Side-chain replacements in a nanobody directed at an IclR-type helix-turn-helix protein

The target was an HTH iclR-type domain-containing protein, or one domain of it: MVRKVDQTKINKILEALKKHPEGTYVSQISRETNLAKTTVSYLINTKLKDKIQEIILGEKGLFKILKLKT

The starting binder was a nanobody, numbered sequentially and not by an antibody scheme: QVQLVESGGGLVQAGGSLRLSCAVSGRTSSIYVMGWFRQAPGKEREFVATILWRNGFTLYADSVKGRFTISRDTAKNMVFLQMNSLKIEDTALYYCAVALRDSSGSYSRIDLPLYWGQGTQVTVSS

The predicted pose of the binder on its target:
Amino acid sequence: MVRKVDQTKINKILEALKKHPEGTYVSQISRETNLAKTTVSYLINTKLKDKIQEIILGEKGLFKILKLKT
Amino acid sequence: QVQLVESGGGLVQAGGSLRLSCAVSGRTSSIYVMGWFRQAPGKEREFVATILWRNGFTLYADSVKGRFTISRDTAKNMVFLQMNSLKIEDTALYYCAVALRDSSGSYSRIDLPLYWGQGTQVTVSS
């Protein structure tokens, strides 16, 4: 069971991702949700991993774009 | 069959400004992300700025935030880098790069290759 506080943050991140079907950045999610970048990254890599597609650009993952799986 | 041509580099005094341009040809209907990278002598190539093609979202390296602005013209398939308040440490070969769309929406991770231009030299003098 996810804690209620975590679920509120998860829902905010999901709403931000739904707004941007072509993809977004952790920094943009952080701005839209008012969550710290580290919190956004943590939840994406743990609680939301199965729902998110990561698009890695360049060798060794120079940067990544996040979107919901279709 | 995608080609990128950078222009606008040159010699400029510290505190000055330059505007870089990059034109993309071939497969332009597939453009997903464009960006600028740079490589100074003796250093690894580093990220400068990117722009998501359809929604215009930007990302900047911390070292250039507030001084550089990436923008795009989707009708002309061009990306620009406005560089203000230039510093000597901005001296580098600046590369334009593009990633093209992939149709694999079900995969958890997709690695997209970057296609690179030839680079345009920016030299900042004191």
């Amino acid at each position: 069971m996810v804690r209620k506080v975590d679920q509120t943050k998860i829902n905010k991140i999901l709403e931000a991702l739904k707004k941007h079907p072509e993809g977004t950045y952790v920094s943009q999610i952080s701005r839209e949700t008012n969550l710290a970048k580290t919190t956004v990254s943590y939840l994406i890599n743990t609680k939301l991993k199965d729902k998110i597609q990561e698009i890695i650009l360049g060798e060794k993952g120079l940067f990544k774009i996040l979107k919901l799986k279709t | 069959q995608v080609q990128l041509v950078e222009s606008g580099g040159g010699l400029v005094q510290a505190g000055g400004s330059l505007r870089l341009s990059c034109a993309v040809s071939g497969r332009t209907s597939s453009i997903y992300v464009m960006g600028w990278f740079r490589q100074a002598p003796g250093k690894e190539r580093e990220f400068v700025a990117t722009i998501l093609w359809r929604n215009g979202f930007t990302l900047y390296a911390d070292s250039v935030k507030g001084r550089f602005t990436i923008s795009r013209d989707t009708a002309k398939n061009m990306v620009f880098l406005q560089m203000n308040s230039l510093k000597i440490e901005d001296t580098a070969l600046y590369y334009c790069a593009v990633a093209l769309r992939d149709s694999s929406g079900s995969y958890s991770r997709i690695d997209l290759p970057l296609y690179w231009g030839q680079g345009t030299q920016v030299t900042v003098s004191s």

The site centred on the target's strands, where Ile55, Leu57, Phe63 and Ile65 formed a hydrophobic patch. The binder's CDR3 paired with the target backbone from Glu54 to Gly58, CDR1 and framework residues covered the patch, and CDR2 met the target between His20 and Gln28.

All structures and outcomes were computed predictions, and none was confirmed by experiment. Each step was made from, and compared with, the working design, the best one up to that point. Replaced residues are always the binder's, and the partners they touch are the target's.

1. Thr50 to Lys, Ser106 to Gly and Ile110 to Tyr were made together. Thr50 had hydrogen-bonded to Tyr25 and touched Phe63, Ser106 was peripheral, and Ile110 had paired with the backbone of Glu54 and Ile56. The step was predicted to be strongly deleterious. No reliable pose emerged, so a buried charge or crowding was only a possible cause.

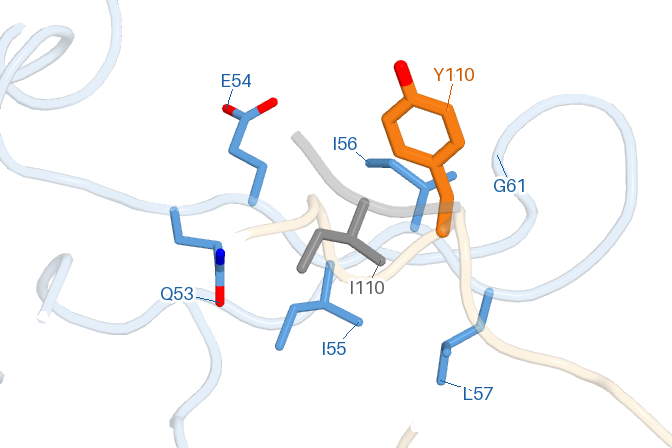
Ile110 to Tyr, laid onto the earlier pose beside target Gln53 to Leu57, with the old side chain gray, the new one orange and target residues blue. The close-ups each come from a single predicted structure, whose polar contacts are dashed; the discussion ignores those that don't recur across predictions.

2. Leu52 to Asn, Ser108 to Asp and Asp111 to Tyr followed. Leu52 had rested on Tyr25 and Ile65, Ser108 had hydrogen-bonded to Lys69, and Asp111 had grazed Ile56. The prediction was neutral. Asp108 formed a salt bridge with Lys69 and Tyr111 met Ile56, perhaps offsetting the hydrophobic contacts lost at position 52.

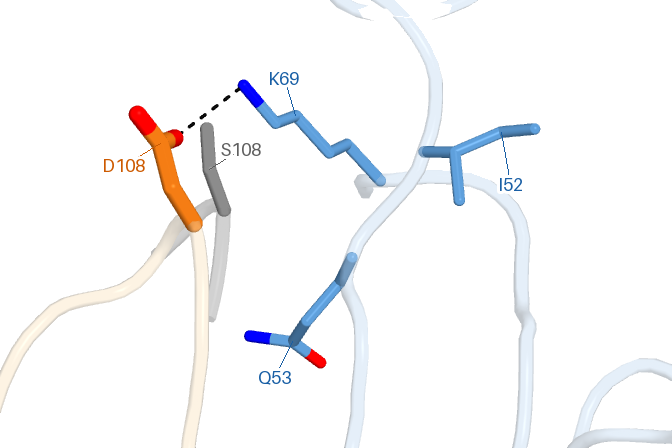
Ser108 to Asp, with target Ile52, Gln53 and Lys69.

3. Ser106 to Thr accompanied Leu114 to Asp, where the leucine had lain against target Leu57 and Gly58. The variant came out behind in the prediction. Neither new residue held a steady contact, and a carboxylate probably suited this hydrophobic spot poorly.

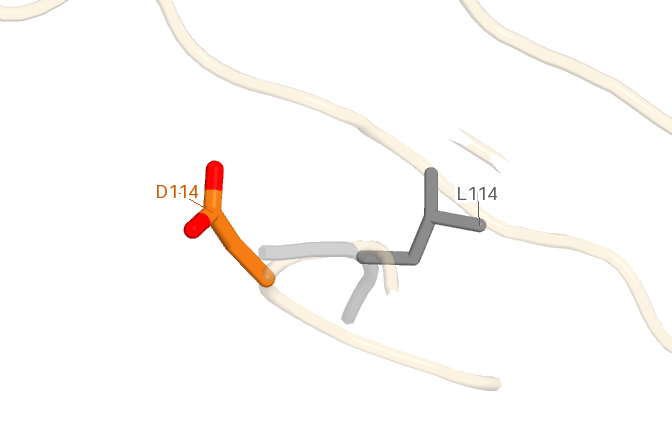
Leu114 to Asp, with the old binder laid onto the new pose and no target residue near enough to draw.

4. Phe57 to Leu was paired with Tyr107 to Met. Phe57 had touched His20, Thr24 and Gln28, while Tyr107 had bonded to Gln53 through its backbone. The pair was predicted to be beneficial and entered the working design. Both new residues kept the same partners, so the contacts did not explain the gain.

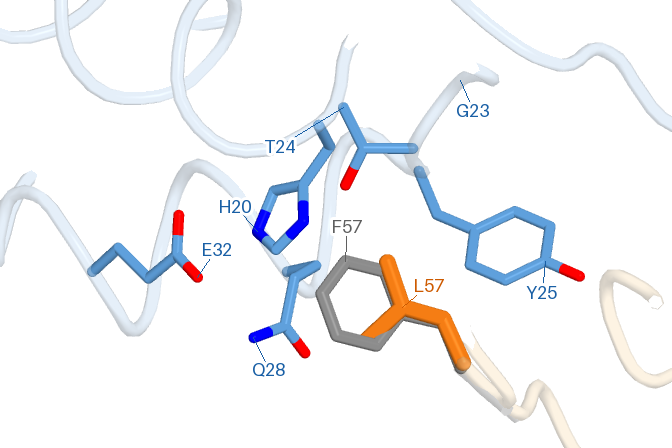
Phe57 to Leu, with target His20, Thr24, Tyr25 and Gln28.

5. Ser106 to Phe, Ile110 to Met and Asp111 to Pro altered the strand-pairing isoleucine and two residues with only glancing contacts. The variant came out level in the prediction. Phe106 and Met110 reached Ile55 and Pro111 met Ile56, which may have compensated for the backbone bonds lost at position 110.

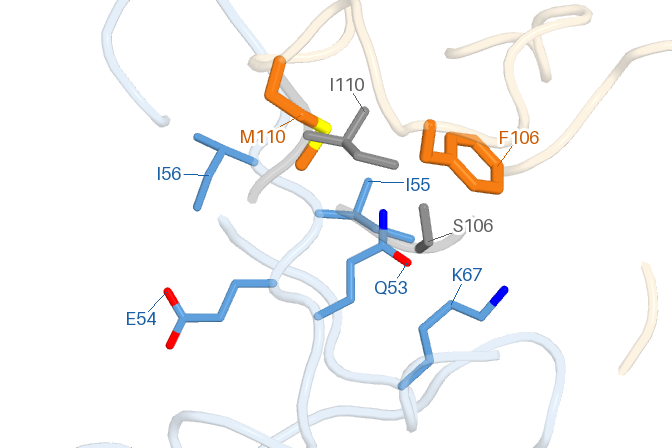
Ile110 to Met and Ser106 to Phe, with target Gln53 to Ile56 and Lys67.

6. Tyr32 to Leu, Val33 to Thr and Leu52 to Asn changed three residues that converged on Ile65. Tyr32 had also touched Ile55 and bonded to the Glu22 backbone, and Val33 had met target Leu57. This variant fell far behind in the prediction, and its pose was uncertain. Since Asn52 had been tolerated in step 2, weaker CDR1 cover of the hydrophobic patch was a plausible cause.

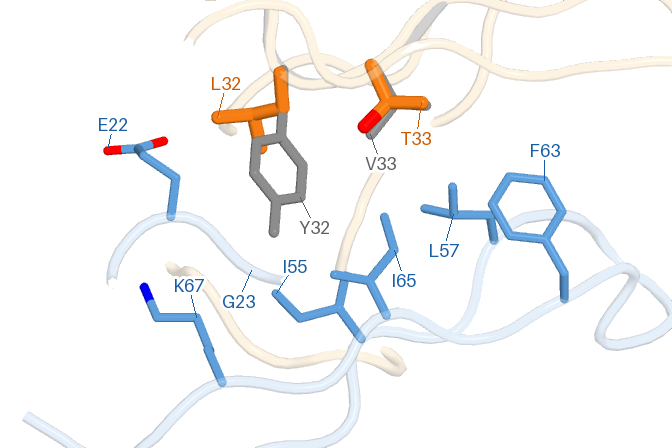
Tyr32 to Leu and Val33 to Thr, laid onto the earlier pose near target Ile55, Leu57 and Ile65.

7. Asp111 to Tyr and Leu114 to Arg replaced residues beside target Ile56 and Leu57, respectively. The step was predicted to be neutral. Tyr111 leaned on Ile56, and Arg114 kept the Leu57 contact that aspartate had lost, presumably through its long aliphatic stem.

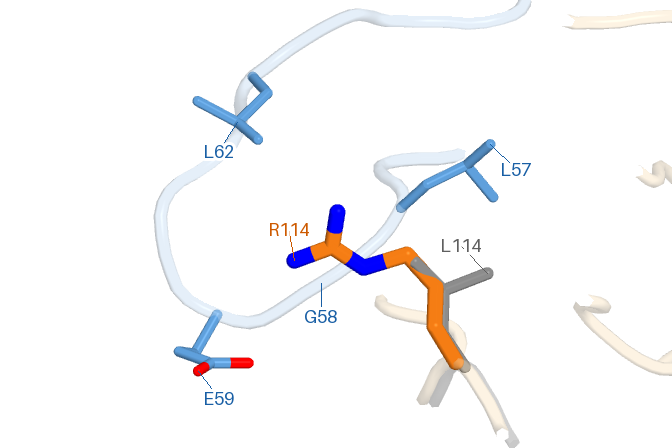
Leu114 to Arg, with target Leu57, Gly58, Glu59 and Leu62.

8. Ile51 to Asn and Asp111 to Glu involved residues that had only brushed Tyr25 and Ile56. The prediction was essentially unchanged. Asn51 stayed marginal, and the longer Glu111 reached Ile56 to no evident advantage.

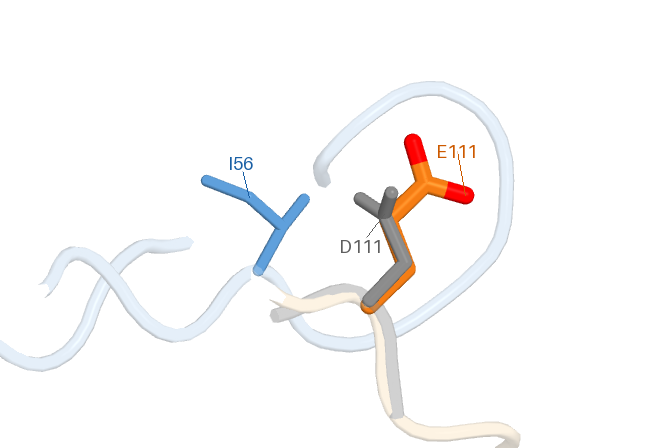
Asp111 to Glu, with target Ile56.

9. Arg54 to Gln came with Ser104 to Met. Arg54 had formed a salt bridge with Glu22, and the Ser104 backbone had bonded to Gln53. The predicted effect was neutral. Gln54 still touched Glu22 and Met104 added contact with Ile55, so the salt bridge was apparently either dispensable or compensated.

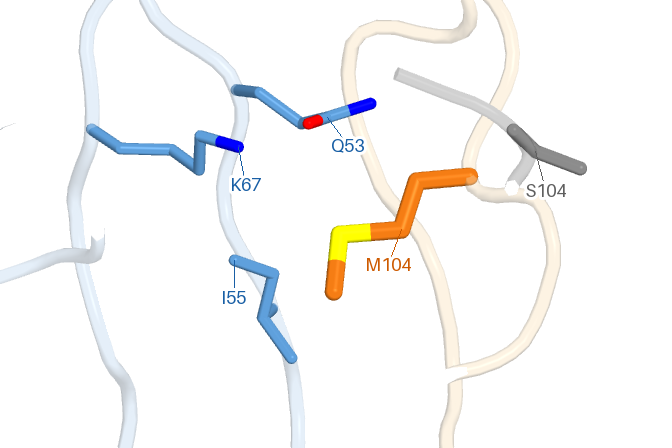
Ser104 to Met, with target Gln53, Ile55 and Lys67.

10. Asp111 to Phe and Leu114 to Trp revisited the light contact with Ile56 and the packing against target Leu57 and Gly58. The pair came out ahead in the prediction and was carried forward. Phe111 lay on Ile56 and Trp114 on Leu57. Broad rings probably covered these aliphatic side chains better, although neither replacement was tested alone.

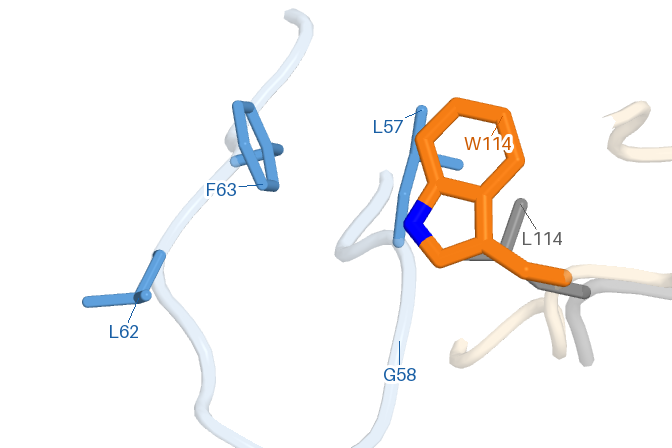
Leu114 to Trp, with target Leu57, Gly58, Leu62 and Phe63.

11. Tyr32 to His, Ser104 to Ile and Ser108 to Trp were combined. Tyr32 had engaged Glu22, Ile55 and Ile65, Ser104 by now only skimmed Gln53, and Ser108 had bonded to Glu54 and Lys69. The combination was predicted to be deleterious. Trp108 gained contacts with Ile44, Lys49 and Ile52 but lost the Lys69 bond, Ile104 remained marginal, and His32 scarcely reached its partners. The losses seemed to outweigh the added packing.

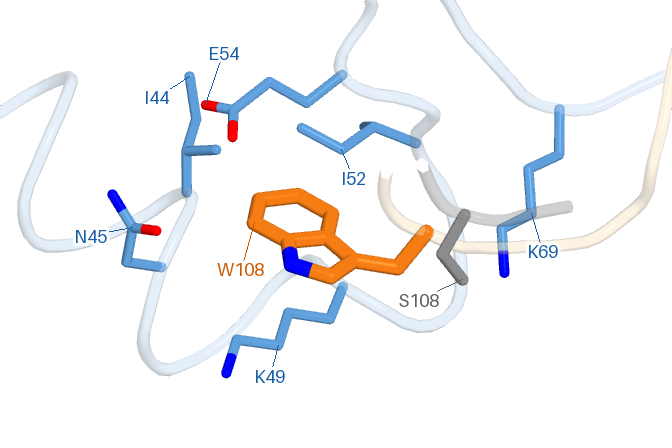
Ser108 to Trp, with target Ile44, Lys49, Ile52, Glu54 and Lys69.

12. Tyr32 to Asp, Leu57 to Gln and Thr58 to Gly came next. Tyr32 had covered Ile55 and Ile65, binder Leu57 had touched His20, Thr24, Tyr25 and Gln28, and Thr58 had made little contact. The predicted effect was strongly deleterious. Gln57 gained a hydrogen bond to Thr24, but Asp32 kept only a faint contact with Ile55. Exchanging a ring for a charge at the hydrophobic patch was probably costly.

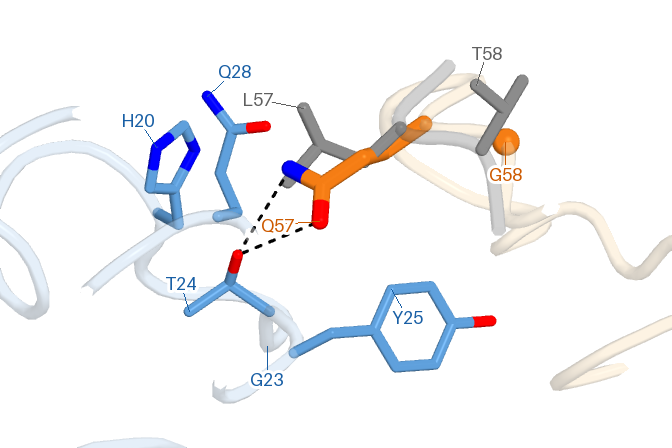
Leu57 to Gln and Thr58 to Gly, with target His20, Thr24, Tyr25 and Gln28.

13. Thr50 to His and Ser104 to Thr replaced a hydrogen-bond partner of Tyr25 and a loose neighbour of Gln53. The variant was predicted to match the working design. His50 traded that bond for packing against Phe63, apparently an even exchange, and Thr104 added no contact.

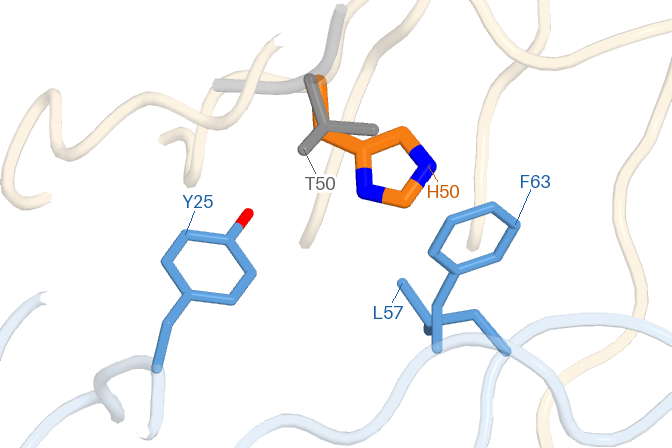
Thr50 to His, with target Tyr25, Leu57 and Phe63.

14. Arg109 to Lys was made with Phe111 to Leu. Both old residues had touched Ile56, and Arg109 had formed a salt bridge with Glu54 while lying near the like-charged Lys64. The prediction was neutral. Lys109 kept the bridge and Leu111 the Ile56 contact, suggesting that position 111 did not need a ring.

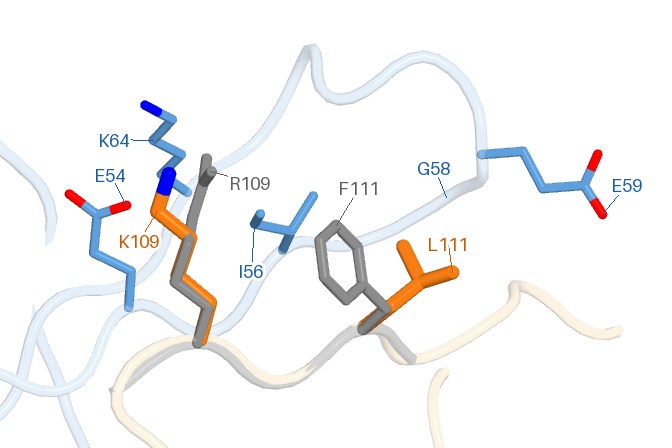
Arg109 to Lys and Phe111 to Leu, with target Glu54, Ile56 and Lys64.

15. Tyr32 to Phe, Ser106 to Asn and Met107 to Glu were introduced together. Tyr32 had bonded to Glu22 and covered Ile55 and Ile65, Ser106 had no stable partner, and the Met107 backbone had bonded to Gln53. The variant came out ahead in the prediction and became the working design. Phe32 lost the Glu22 bond but extended its packing to target Leu57, Asn106 touched Lys69 and hydrogen-bonded to Thr70, and Glu107 kept the backbone bond. Either set of new contacts could have contributed.

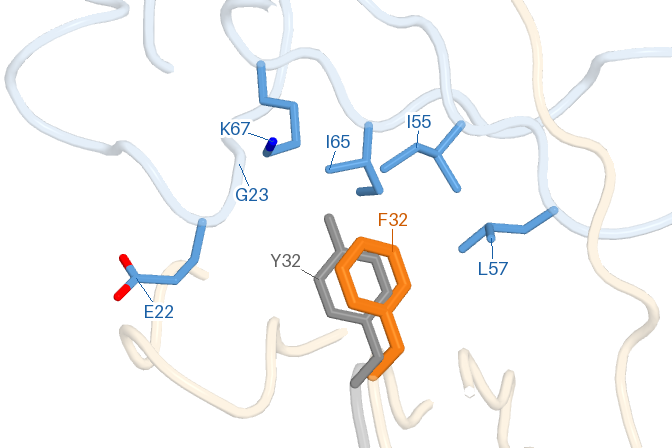
Tyr32 to Phe, with target Glu22, Ile55, Leu57 and Ile65.

16. Phe32 to Leu, Arg101 to Lys and Ser108 to Ile replaced the ring on the hydrophobic patch and hydrogen-bond partners of Gln53 and Lys69. The step was predicted to be deleterious. Leu32 no longer reached target Leu57, Lys101 had no lasting contact, and Ile108 touched Lys69 without bonding to it. Any of these losses might have been responsible.

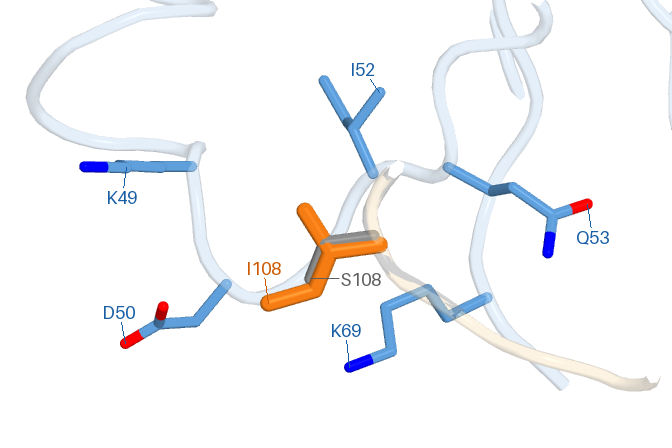
Ser108 to Ile, with target Lys49, Ile52, Gln53 and Lys69.

The best design overall was that of step 15, which came out far ahead of the start in the prediction and had a confidently modelled interface. It carried Phe32, Leu57, Asn106, Glu107, Phe111 and Trp114: QVQLVESGGGLVQAGGSLRLSCAVSGRTSSIFVMGWFRQAPGKEREFVATILWRNGLTLYADSVKGRFTISRDTAKNMVFLQMNSLKIEDTALYYCAVALRDSSGNESRIFLPWYWGQGTQVTVSS

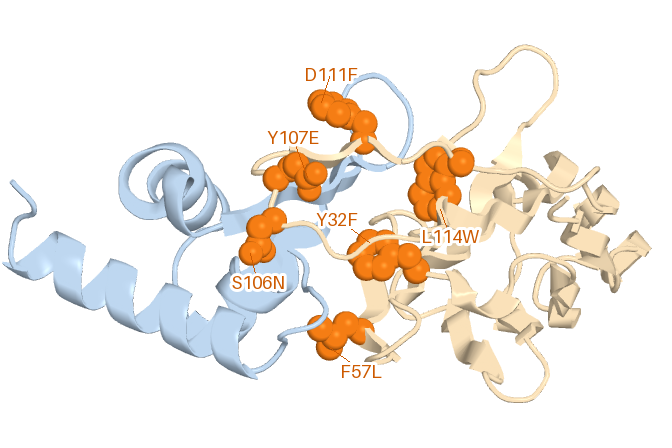
The final complex, with the target pale blue, the binder pale orange and side chains that differ from the start as orange spheres.

Taken together, the predictions favored a binder that covered the target's hydrophobic patch while pairing with its strand through the backbone of binder positions 108, 110 and 112. Because replacements always came in groups, individual preferences remained inferences. On the binder, the clearest was for Phe or Tyr at 32, beside Val33. The favored designs also had Leu at 57 against the target's His20 to Gln28 region, a large side chain such as Trp at 114 over target Leu57, Asn at 106 bonding to Thr70, and a small polar residue at 108 facing Lys69. Binder positions 104 and 111 tolerated varied chemistry. The predictions disfavored combinations that put Leu, His or Asp at 32, Asp at 114, bulky hydrophobic residues at 108, or Lys at 50 together with Tyr at 110.